Client: What is the target, and where does the nanobody sit?

Consultant: It is a RelE/ParE family toxin from a Sphingomonadales type II toxin-antitoxin system. The site is a largely helical face, with greasy patches among charged residues, plus an adjoining loop. All structures and outcomes here are computed, so they are plausible but unmeasured.

Client: The target sequence is: MTKFRLTPEVDSDLEDIADYIIRDNPERALSFVDEVVAKFRVIGERPESFPLVEGLPWPLRSALHGNYRILFEIIDDLPHILRVIHGARDIDSLF

The starting nanobody, numbered sequentially rather than by an antibody scheme, is: QVQLQESGGGLVQAGGSLRLSCAASGNRSSLFIMGWYRQAPGKEREFVAAIIGSRTTLYADSVKGRFTISRDNAKNTVYLQMNSLKPEDTAVYYCASWSGGYWGQGTQVTVSS

Predicted complex (target, then binder):
């Protein structure tokens, strides 16, 4: 049973990240995406252990993995993973 | 649960071609990275090819230009087209799902000189 949902944007985000990494380190592209997907399962198990993003009008949470942030919200006790973005990006510009 | 079923192996002469198939079932995140490993007798299992999502592919140096990985998301099926086969390609080929550590039972490919 999957304890989270993914938006289509996450698939595109992961493909873009993999394309970026593959230029210099193909094996790392595989391992990094695999680690991010594993992090989705951790979020699904304990979503409230991840901090709220400050300054937003709704309860968006983030989990860190490397230089990337996994953004999600909890809807009816189920985390919905919305984006995977580089940590330097401005969250407000995405929504 | 992830389930993987390979098919398409067999005996082929050097220079020939085979197409392997892997029928997969599982949730989308568990199938996001799919690919192939192979293991020849007395050797360690080695990476052959992978596809990330729907478009990003990578290959071991030993198969670049000869093998092509692809997938049909509507059928949850991953393919390995193997051209210009050499005796050193002889191995059991395993379909794999990276995210769950799942492997199929393997399919034998034998390339005769």
């Amino acid at each position: 049973m999957t304890k989270f949902r993914l938006t289509p944007e996450v698939d595109s985000d992961l493909e873009d990240i993999a394309d970026y990494i593959i230029r210099d380190n193909p094996e790392r592209a595989l391992s990094f995406v695999d680690e991010v997907v594993a992090k989705f399962r951790v979020i699904g198990e304990r979503p409230e252990s991840f901090p709220l993003v400050e300054g937003l009008p709704w309860p968006l949470r983030s989990a860190l993995h490397g230089n990337y942030r996994i953004l999600f919200e909890i809807i009816d006790d189920l985390p919905h993973i919305l984006r995977v973005i580089h940590g330097a990006r401005d969250i407000d510009s995405l929504f | 649960q992830v389930q993987l079923q390979e098919s398409g192996g067999g005996l082929v002469q050097a220079g020939g071609s085979l197409r392997l198939s892997c029928a997969a079932s599982g949730n989308r995140s568990s199938l996001f990275i799919m690919g192939w490993y192979r293991q020849a007798p007395g050797k360690e299992r080695e990476f052959v090819a992978a596809i990330i999502g729907s478009r990003t592919t990578l290959y071991a140096d030993s198969v670049k230009g000869r093998f092509t990985i692809s997938r049909d998301n509507a059928k949850n099926t991953v393919y390995l087209q193997m051209n210009s086969l050499k005796p050193e390609d002889t191995a059991v080929y395993y379909c794999a799902s990276w995210s769950g550590g799942y492997w199929g039972q393997g399919t034998q490919v034998t390339v005769s000189s």

What do R28I and G100D do? In CDR1, R28 forms a salt bridge with target D11 and hydrogen-bonds to the target's L6 backbone. In CDR3, G100 grazes target R41.

Consultant: Predicted affinity decreases, and no reliable pose emerges. Isoleucine cannot make arginine's polar bonds, a likely cost, though G100D may contribute.

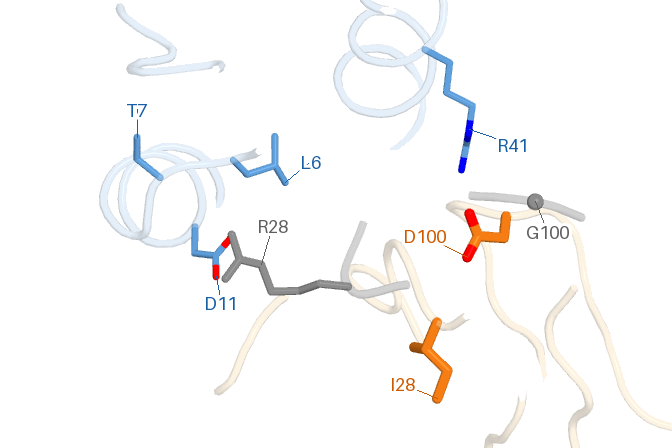
R28I and G100D are overlaid on the earlier pose near target L6, T7, D11 and R41, with old side chains gray, new ones orange and target residues blue. Dashes in these pictures mark polar contacts in a single prediction; the discussion ignores those that don't recur across predictions.

Client: And N27I with G100V? N27, in CDR1, hydrogen-bonds to target T2.

Consultant: Predicted affinity decreases sharply, again without a trustworthy pose. Losing that bond or crowding the glycine's position could be responsible.

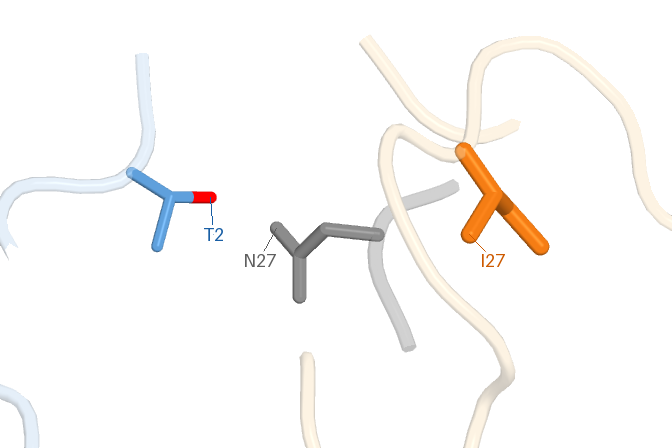
N27I is overlaid on the earlier pose beside target T2.

Client: What about T56I and L58I in CDR2? T56 hydrogen-bonds to target D19, while L58 rests on target I22, P26 and L30.

Consultant: This brings a large increase in predicted affinity and becomes the best design so far. I56 lies against target E15, A18 and D19, and I58 keeps leucine's partners. Covering more of the helix with nonpolar surface probably outweighs losing both the hydrogen bond and binder R55's salt bridge to D19, though neither replacement is isolated.

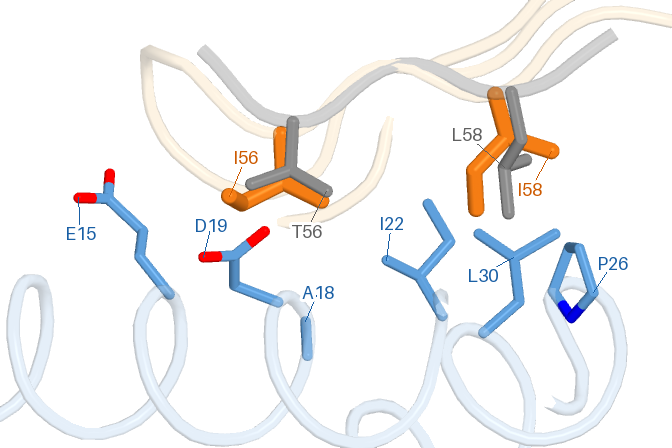
T56I and L58I are shown with target E15, A18, D19, I22, P26 and L30.

Client: Building on that, S54N and R55K? In CDR2, S54's backbone hydrogen-bonds to target E15, and R55 forms salt bridges with target E15 and D16.

Consultant: Predicted affinity decreases. N54 keeps the backbone bond, but K55 only leans on E15. Arginine's broad charged tip seems better at spanning two acids.

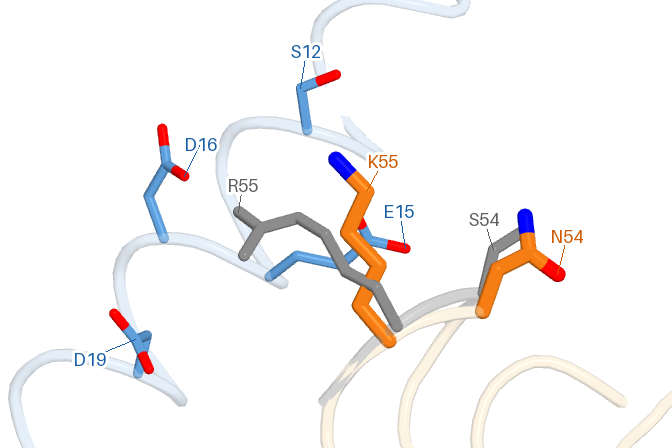
S54N and R55K are shown near target E15, D16 and D19.

Client: How about S30D in CDR1 and W98L in CDR3? S30 brushes target R41, and W98 lies against target L30 and D34.

Consultant: Predicted affinity increases, making this the best design so far. D30 forms a salt bridge with target R41, while L98 only skims target D34. Binder S99 trades a hydrogen bond to D34 for a backbone bond to R41. The new charge pair plausibly helps, but the smaller residue at 98 may too.

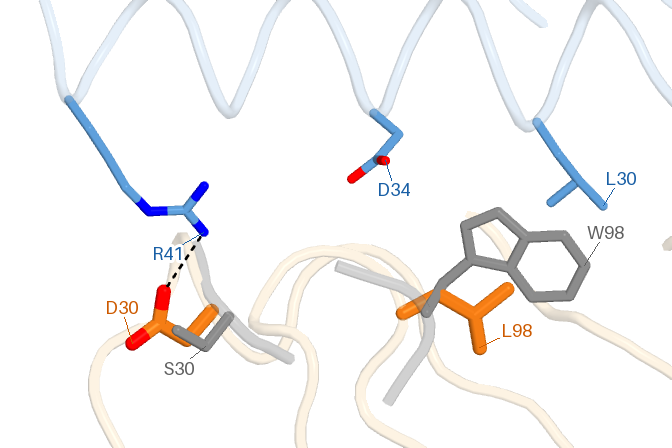
S30D and W98L are shown with target L30, D34 and R41.

Client: What follows from R28N and I58L? R28 holds target L6 and D11, and I58 covers target I22, P26 and L30.

Consultant: A decrease in predicted affinity. N28 makes no lasting contact, and both L58 and the binder's framework F47 lose target L30. Asparagine, short and neutral, is probably a poor substitute opposite D11.

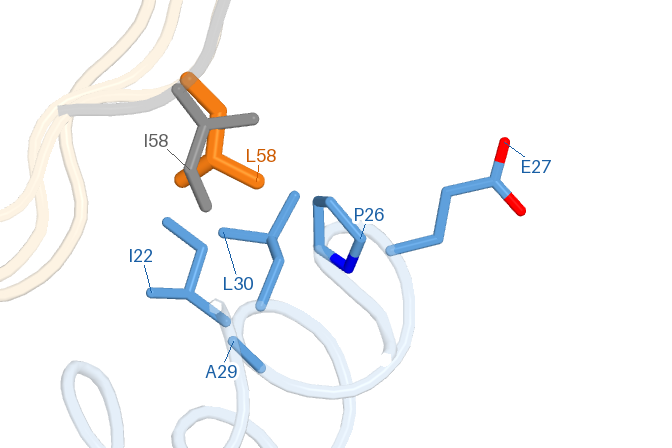
I58L is shown near target I22, P26 and L30.

Client: And I58L with S29G instead? S29, in CDR1, sits against target F4.

Consultant: Predicted affinity decreases here too. G29 leaves F4 and just grazes target V37 and R41. L58 keeps isoleucine's partners, although binder F47 loses target L30. Glycine may loosen CDR1, but I58L, shared with the previous design, is also suspect.

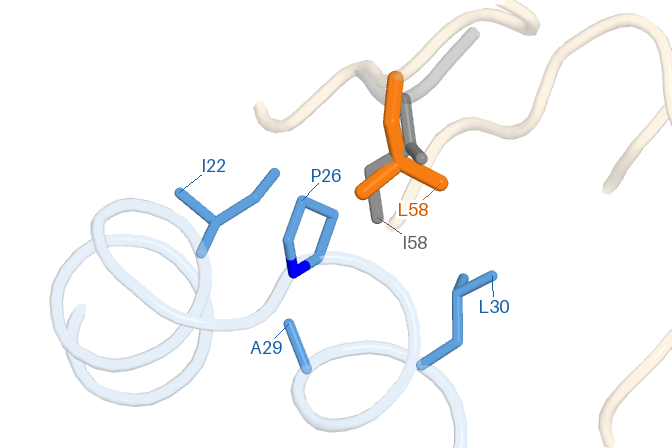
I58L is shown with target I22, P26, A29 and L30.

Client: What about I56V and I58D? I56 touches target E15, A18 and D19, next to the patch under I58.

Consultant: The pair decreases predicted affinity. V56 swaps target D19 for I22, while D58 retains only target P26. A charge on this greasy patch is the likely cost.

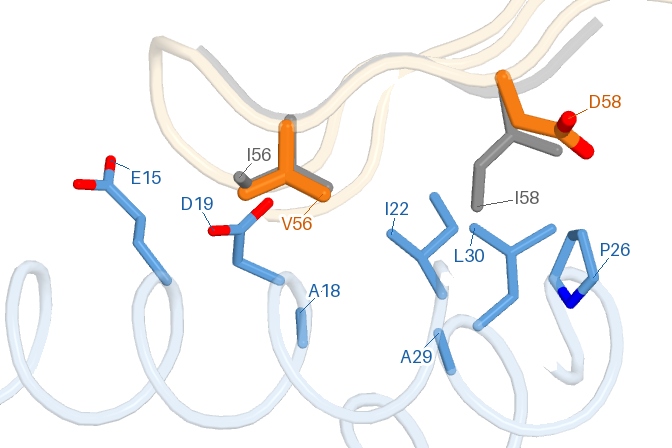
I56V and I58D are shown with target E15, A18, D19, I22, P26 and L30.

Client: Suppose I56V comes with S54E? Here S54 bonds to target E15 through both backbone and side chain.

Consultant: Predicted affinity is essentially unchanged, so neither is kept. E54 retains the backbone bond, V56 touches target E15 and A18, and binder R55 regains target D19. Valine appears tolerable, which points toward I58D in the previous design.

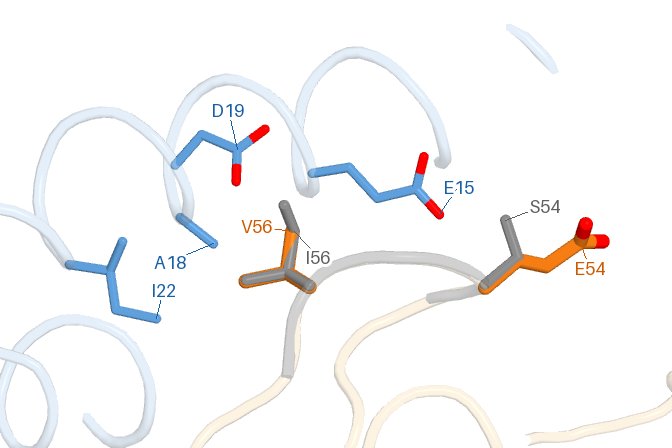
S54E and I56V are shown with target E15, A18, D19 and I22.

Client: And R55H with S99E? R55 pairs with target E15 and D16. S99, in CDR3, touches target V37 and bonds to target R41 through its backbone.

Consultant: Predicted affinity decreases steeply. H55 hydrogen-bonds to E15 but forms no salt bridge, and E99 keeps V37 but loses R41. Mostly neutral histidine likely suits the acidic patch poorly, though both losses may matter.

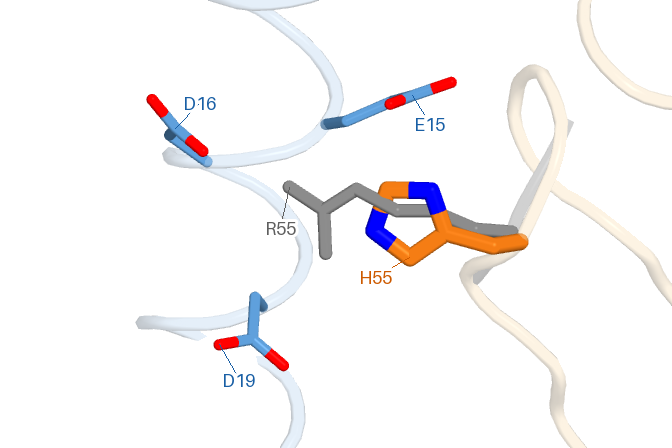
R55H is shown with target E15, D16 and D19.

Client: What do N27R and I56R do? N27 bonds to target T2, and I56 lies over target E15, A18 and D19.

Consultant: There is a large decrease in predicted affinity, with no dependable pose. Despite nearby acids, arginine may be too bulky over A18, or the trouble may lie at binder position 27.

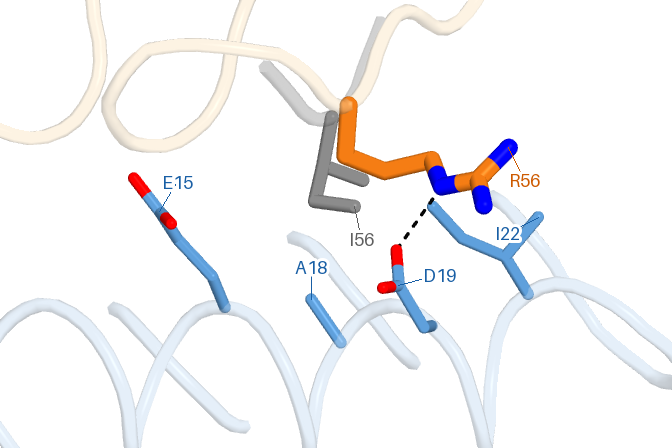
I56R is shown with target E15, A18, D19 and I22.

Client: How about F32Y and R55T? F32, in CDR1, nestles against target D11, L14 and V33, while R55 bridges target E15 and D16.

Consultant: Predicted affinity decreases greatly. Y32 keeps those partners and adds a hydrogen bond to D11's backbone, while T55 only hydrogen-bonds to E15. The missing salt bridges are a likely cause, though burying tyrosine's hydroxyl could also cost.

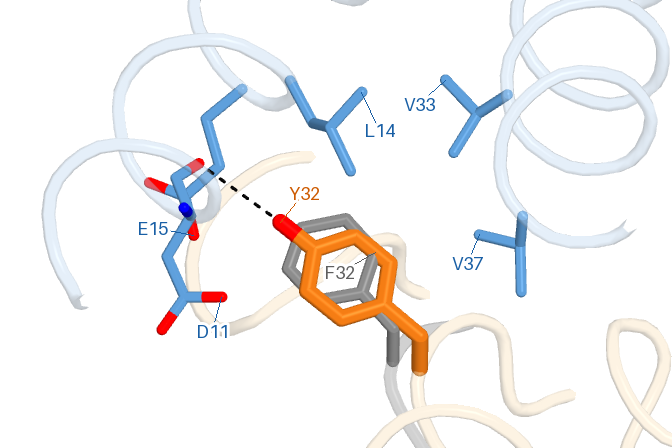
F32Y is shown among target D11, L14, E15, V33 and V37.

Client: And I33S with G100P? I33, in CDR1, touches target V33 and D34, and G100 skims target R41.

Consultant: Predicted affinity holds about level, and neither is carried forward. S33 hydrogen-bonds to target D34, binder S99 bonds to D34's backbone, and P100 still skims R41. These bonds may offset lost packing, including that of binder F47 and I58 on target L30.

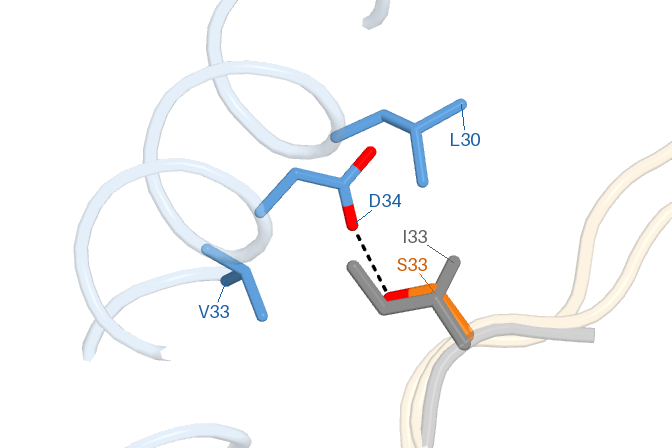
I33S is shown with target L30, V33 and D34.

Client: What about N27S and I56G, changing the residues at target T2 and over target A18?

Consultant: Predicted affinity decreases. S27 scarcely reaches T2, and G56 only brushes target D19 and I22. Both side chains presumably become too small, even though binder R55 picks up D19.

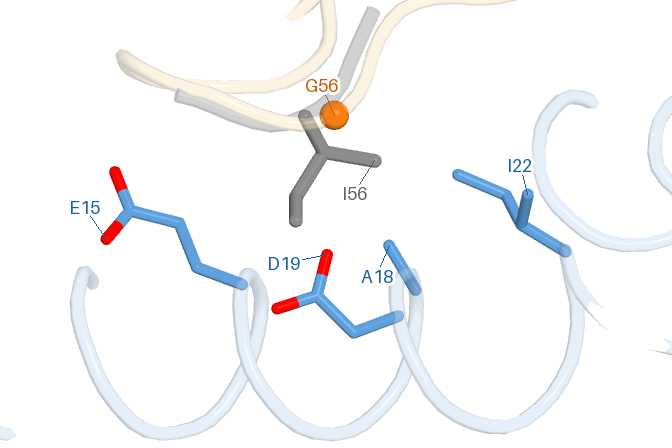
I56G is shown with target E15, A18, D19 and I22.

Client: And T57F in CDR2 with L98V in CDR3? T57 grazes target I22, and L98 grazes target D34.

Consultant: Predicted affinity increases, and this is now the best design so far. Both new residues remain as peripheral as the old, while binder I33 gains target L30 and binder F47 loses it. The contacts don't clearly explain the gain.

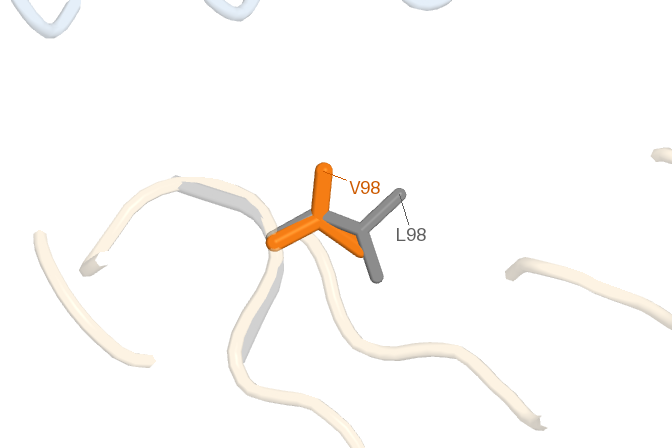
L98V is shown, with no target residue close enough to draw.

Client: What about F32R and I52D? F32 sits on target D11, L14 and V33, and I52, in CDR2, on target A18 and L30.

Consultant: Predicted affinity decreases heavily, and no credible pose remains. Both replacements put charge on largely nonpolar surface, where shedding water is likely costly.

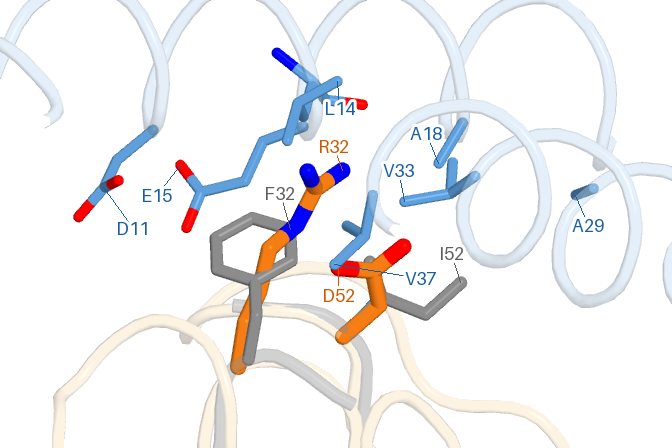
F32R and I52D are overlaid on the earlier pose near target D11, L14, A18 and V33.

Client: And F32L with I56N, at the same spot by target L14 and over target E15, A18 and D19?

Consultant: The decrease in predicted affinity is large. L32 only grazes the ring's former partners and target V37. N56 touches target A18 and I22 and hydrogen-bonds to D19, while binder I52 loses A18. Leucine probably underfills the space, and polar asparagine may add to the cost.

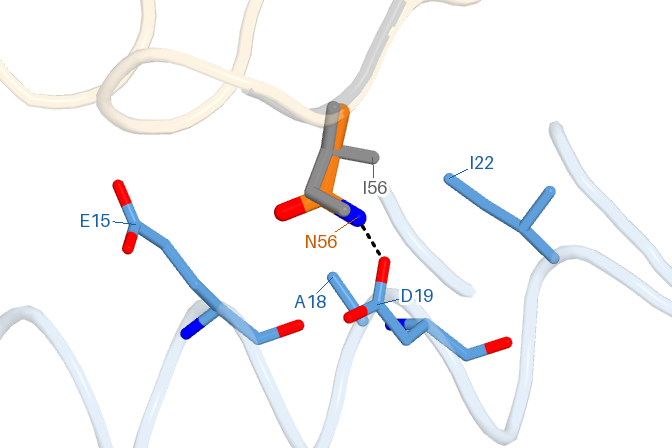
I56N is shown with target E15, A18, D19 and I22.

Client: Which design is best overall?

Consultant: The one carrying S30D, T56I, T57F, L58I and W98V, with a confidently modelled interface and predicted affinity far above the start.

Its sequence is: QVQLQESGGGLVQAGGSLRLSCAASGNRSDLFIMGWYRQAPGKEREFVAAIIGSRIFIYADSVKGRFTISRDNAKNTVYLQMNSLKPEDTAVYYCASVSGGYWGQGTQVTVSS

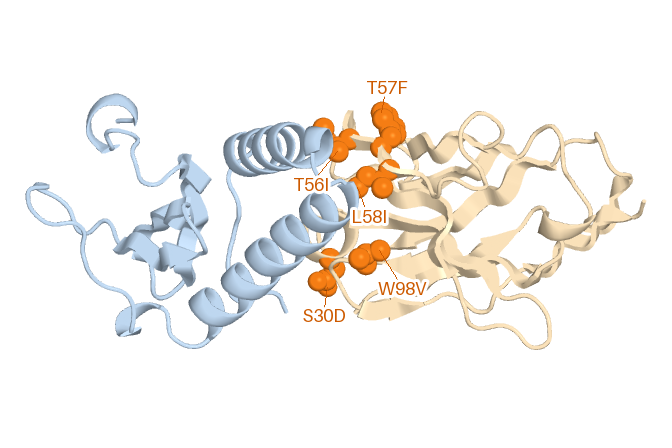
The final complex shows the target in pale blue, the binder in pale orange and side chains changed from the start as orange spheres.

Client: So what does this target want?

Consultant: Because replacements come in pairs, individual preferences are inferred. The predictions favor a nonpolar core: binder F32 against target L14 and V33, and branched side chains at binder 52, 56 and 58 over target A18, I22, P26 and L30. Around it they favor matched charges, with binder R28 facing target D11, R55 facing E15 and D16, and D30 facing R41. Binder N27 and S99 add hydrogen bonds to target T2 and R41, while binder positions 33, 54 and 100 tolerate some change. The predictions argue against putting charge in the core, shrinking binder F32, stripping position 56 to glycine, or replacing either arginine, even with lysine at 55.